Side-chain replacements in a minibinder against a Geminicoccus response regulator

A surface that mixes small nonpolar side chains with charged ones poses two problems for a binder, which must cover the nonpolar groups closely while leaving each charge either solvated or paired. The site considered here, a largely helical face of a response regulator from Geminicoccus, was of this kind. The binder was a helical protein of 91 residues.

Target sequence: MLILVVEDEGMVAMAIERALKVAGHRVLGPTDNVEHALRLCEAQRPDVALIDLSLRDGGDGRVIARHLKEQYDTPVFLLTAQAAQARSETHVAWGVVRKPYDTGRLPRLIEFVAEMLRGHQPEPPPDVEIFMLPDHQR

Starting binder sequence: GIFDEYLRAFGEVTRDQPKETLEAFIDVIDRILEQYRRGELGQYNFTLRDLQDLFLRAYSLFLAVEGGNPDVTPESAFDEIERLTRELLNQ

Predicted complex (target, then binder):
């Protein structure tokens, strides 16, 4: 899958990118600011996005999440140390991944997304808070 | 050999984490994967998945140390990766 990574800590971003590539995925970015993330998405739509809530220069990852939801209905996971702050975004995000990350479980999160998009009902990963998924509203 | 270089690089990145140290660790991982693709690791019995699992675990431990997880120290992370690497090479 093609995965957008938006993360402002350069070493963390690089480690996430490399872990996803080792697991056989492609990475869009990584990037640390809202404007660049939006340009990347316009050029090439991601299948999934992993977006840090707080970005450099006061950037807000929720802006990217809203854009992806509204324009492409792209699955989004918000990255945060404080999951409560992400819960206001249940209308644009599928869930929250708490920091610090277990990158060994990121491939499982991506597989969960892939199975949901195929119309299956996989078990969610234990380290991720899932909000509301498209098929639950019926 | 290349796995001794891998262990040394991992130890450096978990104790001294400037960008240059992480790039060196990534480069060693990429070289091991390239040697595997060329068939140059045929003396060992591990699979590509075994290598991927080892490297995914290493990145996970690096991020646990970087993120300040109190249950993971640079020393305990190195000890776990060294143990897993020896098990991989001896299967």

In the starting model, helix 2 of the binder lay against target M11, M14 and R18. Helix 3 covered the target helix from M11 to V22 and reached a second segment between Y101 and P107. Nothing was tested at the bench, and all structures and effects on binding were computed. A script chose the replacements, and each candidate was compared with the parent sequence, meaning the best design up to that point.

1. The first candidate carried Y59I in binder helix 3, where the tyrosine had rested on target A15, R18 and A19. The Y59I form was predicted to grip the target more tightly, and it became the parent sequence. Isoleucine kept the same partners, suggesting that a compact aliphatic group suited this alanine-rich patch better than a phenol ring. Elsewhere, binder S60 exchanged a hydrogen bond with target T103 for one to the backbone of G104, and binder K19 and E23 ceased to pack against target M14.

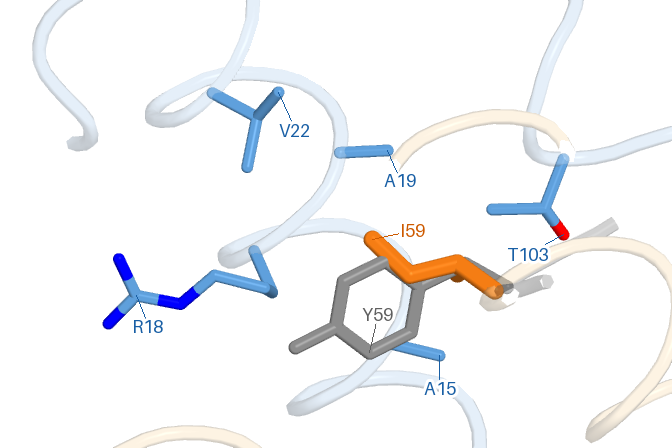
Y59I with target A15, R18, A19, V22 and T103, showing the old side chain in gray, the new one in orange and the target residues in blue. Throughout, dashed lines are the polar contacts of just the one model drawn; some don't hold up in repeat predictions, and the text doesn't count them.

2. In helix 2, I26W replaced an isoleucine that lay against target R18. With this replacement, the binder was expected to hold the target far more loosely. No reliable bound arrangement emerged, so the tryptophan's contacts were unknown. Its broad, rigid indole may have been difficult to fit beside the arginine.

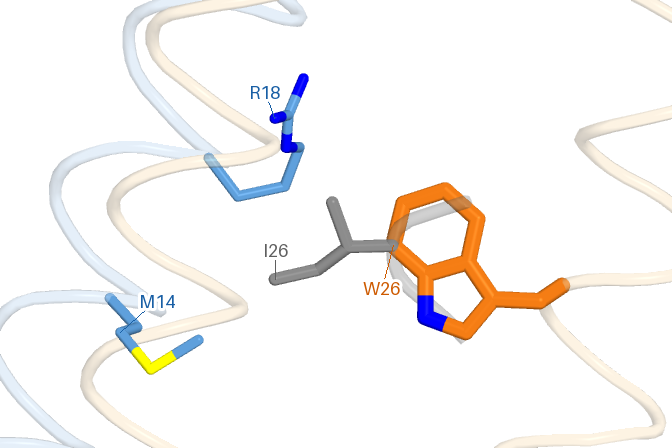
I26W, superimposed on the parent's pose, with target M14 and R18.

3. E23I altered a helix 2 glutamate that only grazed target M14. This variant was judged likely to bind about as well as the parent sequence, and it was not carried forward. The isoleucine settled against M14, and binder F62 gained contact with target A15. The extra nonpolar contact apparently brought no net benefit.

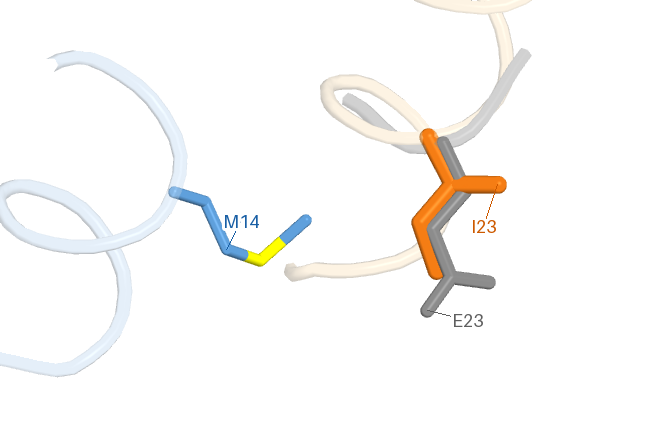
E23I beside target M14.

4. I26Q put a polar amide in place of the isoleucine touching target R18. Put simply, the model had this binder sticking to the target much less tightly. The complex could not be placed with confidence. The stem of an arginine is hydrocarbon, and glutamine was probably a poorer partner for it than isoleucine.

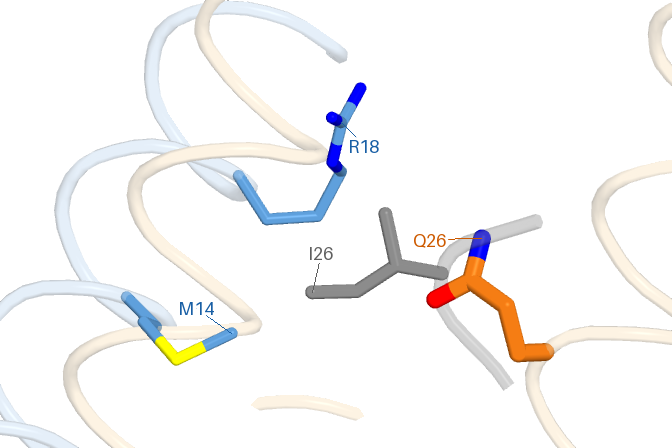
I26Q, overlaid on the parent's pose, with target M14 and R18.

5. D30G removed the helix 2 aspartate that formed a salt bridge with target R18. The D30G form was computed to grip the target less tightly. Glycine made no lasting contact, and binder F55 lost its hold on target V22, although binder E23 now met target M14. Loss of the charge pair was the likely cause, perhaps compounded by glycine's tendency to loosen helices.

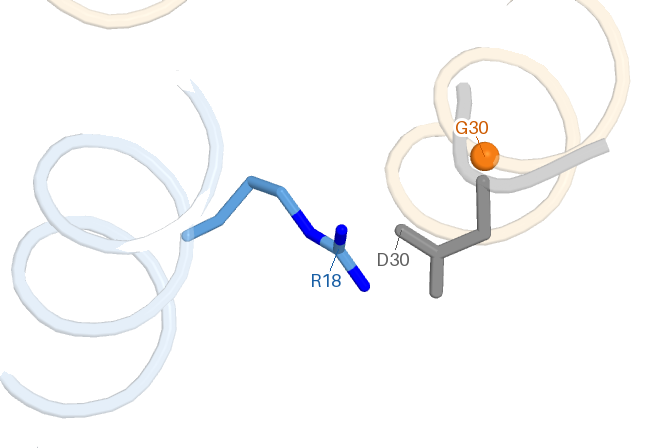
D30G and target R18.

6. D30E lengthened the same acidic partner of target R18 by one methylene group. In this case the prediction was for far looser binding than with the parent sequence. The model gave no dependable placement for the candidate. Negative charge alone therefore seemed insufficient, and the shorter reach of aspartate may have been what positioned the carboxylate for pairing.

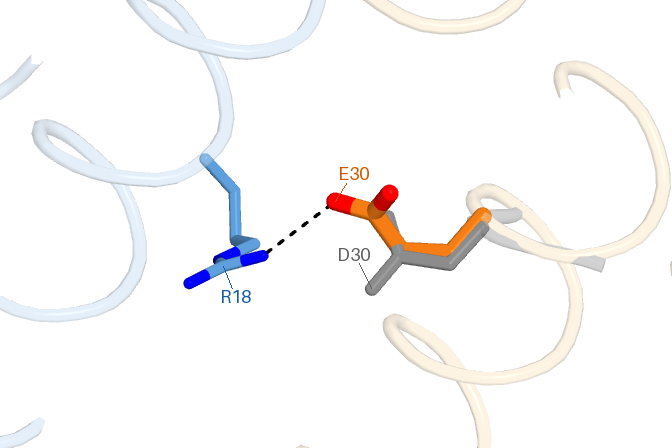
D30E near target R18.

7. L33Y exchanged a helix 2 leucine that had only slight contact with target V22. The variant was expected to bind much less avidly than the parent sequence. Its bound position was uncertain, and the original marginal contact did not explain so large an effect. The tyrosine may have disturbed the packing of the binder's own helices.

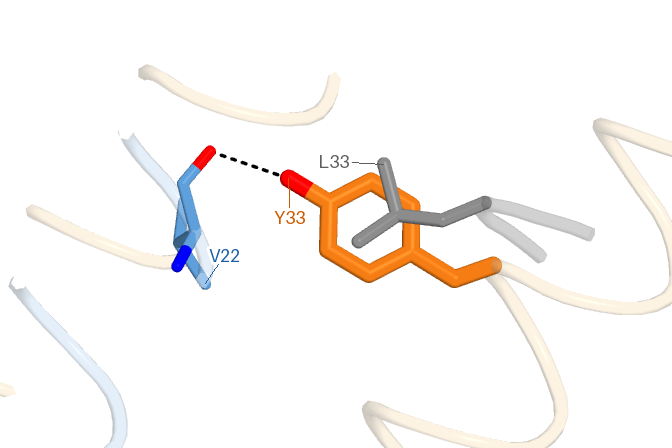
L33Y with target V22.

8. I26K introduced a lysine where the isoleucine had leaned on target R18. In short, I26K was predicted to make the binder stick far less tightly. No trustworthy complex was obtained. Lysine would have brought a positive charge close to the arginine while giving up a branched nonpolar surface, and either change could have been costly.

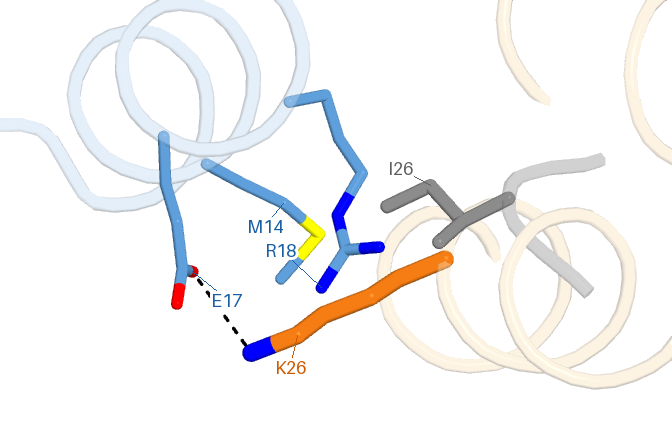
I26K with target M14, E17 and R18.

9. L63V shortened a helix 3 side chain that touched target A15 and T103. The L63V form gripped the target much more tightly in the model, and the parent sequence thereafter carried both Y59I and L63V. Valine kept the contact with T103 but no longer reached A15. The contacts alone did not account for the gain, though a smaller side chain may have let the helix sit more comfortably on the target.

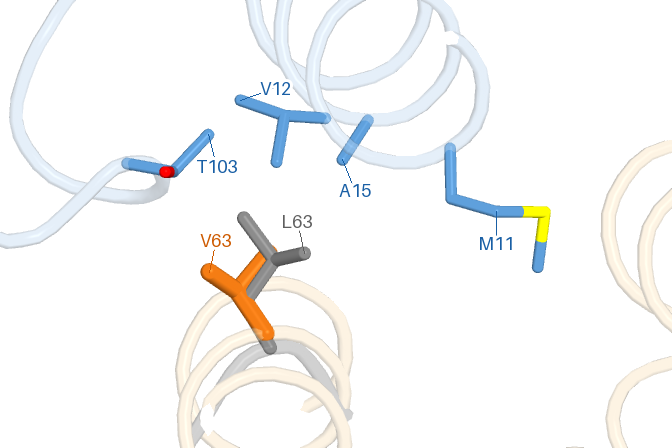
L63V among target M11, V12, A15 and T103.

10. D30S substituted a small neutral side chain for the aspartate paired with target R18. Here the binder was computed to bind far more loosely. Serine still formed a hydrogen bond to R18, which suggested that a hydroxyl could not stand in for the salt bridge. The contacts did not show why the penalty exceeded that of glycine, which had been tried in an earlier parent.

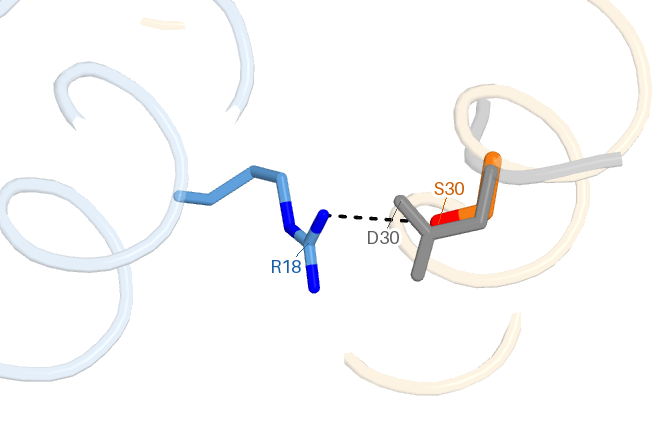
D30S beside target R18.

11. Q52W replaced a helix 3 glutamine that both rested on target V22 and hydrogen-bonded to its backbone. The variant was predicted to bind far less avidly than the parent sequence. No convincing docked structure resulted. Tryptophan probably could not reproduce the amide's hydrogen bond, and its bulk may have crowded this end of the target helix.

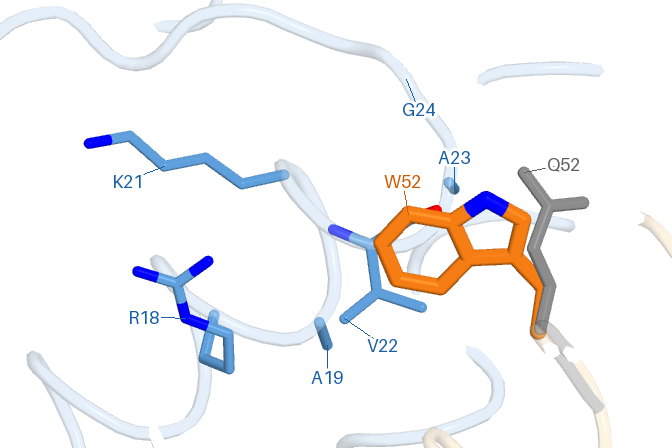
Q52W, superimposed on the parent's pose, with target R18, A19, K21, V22, A23 and G24.

12. L56E placed an acid in helix 3, where leucine had contacted target A19, V22, G104 and P107. Simply stated, the modelled binder stuck to the target much less tightly. Its position on the target could not be settled. Leucine had spanned both target segments over a nonpolar patch, where burying an unpaired carboxylate would probably have been expensive.

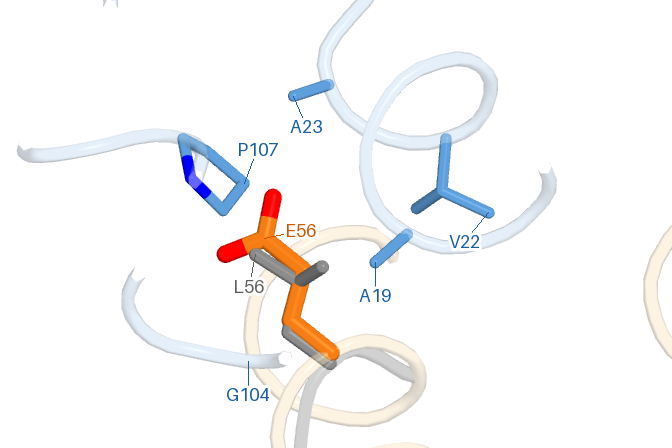
L56E with target A19, V22, A23, G104 and P107.

13. I26F put a phenyl ring in place of the isoleucine adjoining target R18. The I26F form was expected to grip the target about as tightly as the parent sequence, which was retained. Phenylalanine lay against R18 and also reached target M14. In this background, the position apparently had room for a nonpolar ring smaller than that of tryptophan.

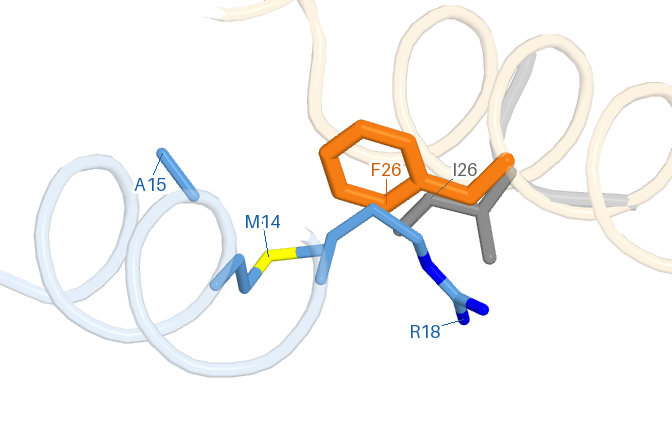
I26F with target M14, A15 and R18.

14. E66Y changed a helix 3 glutamate that merely brushed target M11. For this candidate the prediction was tighter binding, and E66Y joined Y59I and L63V in the parent sequence. Tyrosine packed against target E9 and M11 and formed a hydrogen bond to E9, while binder E23 regained contact with target M14. The benefit plausibly came from these interactions and from removing a negative charge near the acidic E9.

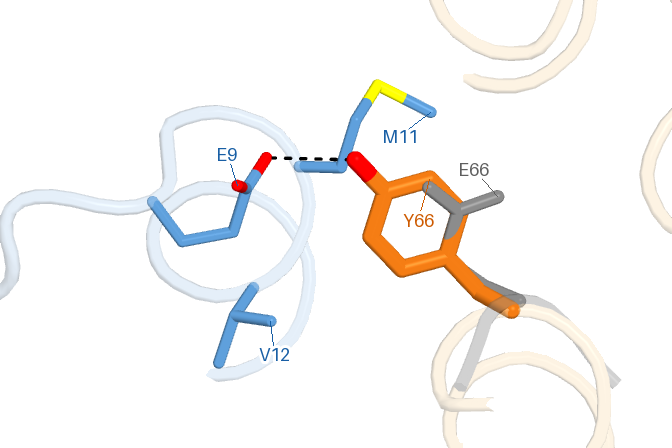
E66Y with target E9, M11 and V12.

15. I26F was then made in the parent containing Y66, where the isoleucine still touched target R18. The variant was judged likely to bind far less avidly than this parent, and no well-defined complex emerged. Only E66Y distinguished it from candidate 13, so tolerance of the ring appeared to depend on binder position 66. The contacts did not reveal how the two positions were coupled.

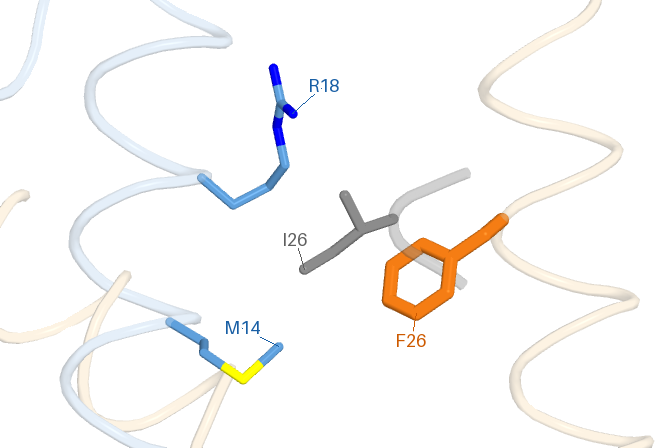
I26F, overlaid on the pose of the Y66 parent, with target M14 and R18.

16. D30L exchanged the aspartate bridging to target R18 for a nonpolar side chain of similar shape. Put plainly, D30L was predicted to make the binder stick much less tightly. Leucine found no stable partner on the target, and binder Y66 lost its packing against target E9. As with the other replacements here, the likeliest explanation was the loss of a well-placed carboxylate.

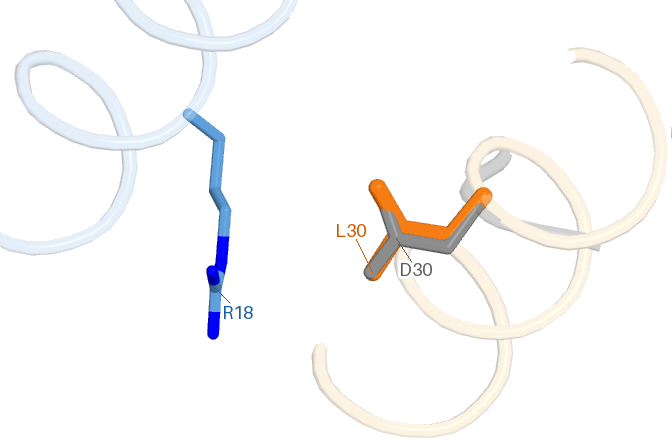
D30L near target R18.

The best design overall was candidate 14, which combined Y59I, L63V and E66Y. It was predicted to bind far more tightly than the starting design, and its interface was modelled with confidence.

Final binder sequence: GIFDEYLRAFGEVTRDQPKETLEAFIDVIDRILEQYRRGELGQYNFTLRDLQDLFLRAISLFVAVYGGNPDVTPESAFDEIERLTRELLNQ

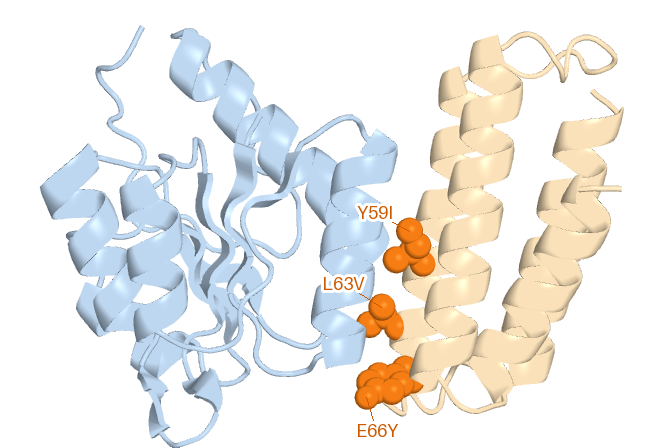
The whole final complex, with the target in pale blue, the binder in pale orange and the side chains changed by Y59I, L63V and E66Y as orange spheres.

Taken together, the predictions favored compact aliphatic side chains along the middle of binder helix 3. L56 covered target A19, V22, G104 and P107, I59 lay over A15, R18 and A19, and V63 met T103. At positions 59 and 63, the smaller residue was preferred even though it reached no new partner. At the ends of this strip, the favored residues combined packing with a hydrogen bond: binder Q52 at target V22, and binder Y66 at target E9 and M11. Binder S60 also hydrogen-bonded to target D102 and G104, and binder L22 and F62 helped cover target M11, but these positions were not varied.

On helix 2, the predicted preferences centred on target R18, which was best served by a nonpolar isoleucine at binder position 26 and specifically by aspartate at position 30. The predictions argued against glutamine or lysine at 26, a neutral residue or longer acid at 30, an acid at 56, and large aromatic rings at 26, 33 and 52. Phenylalanine at 26 was tolerated in only one of two backgrounds, which left isoleucine as the safer choice beside the arginine.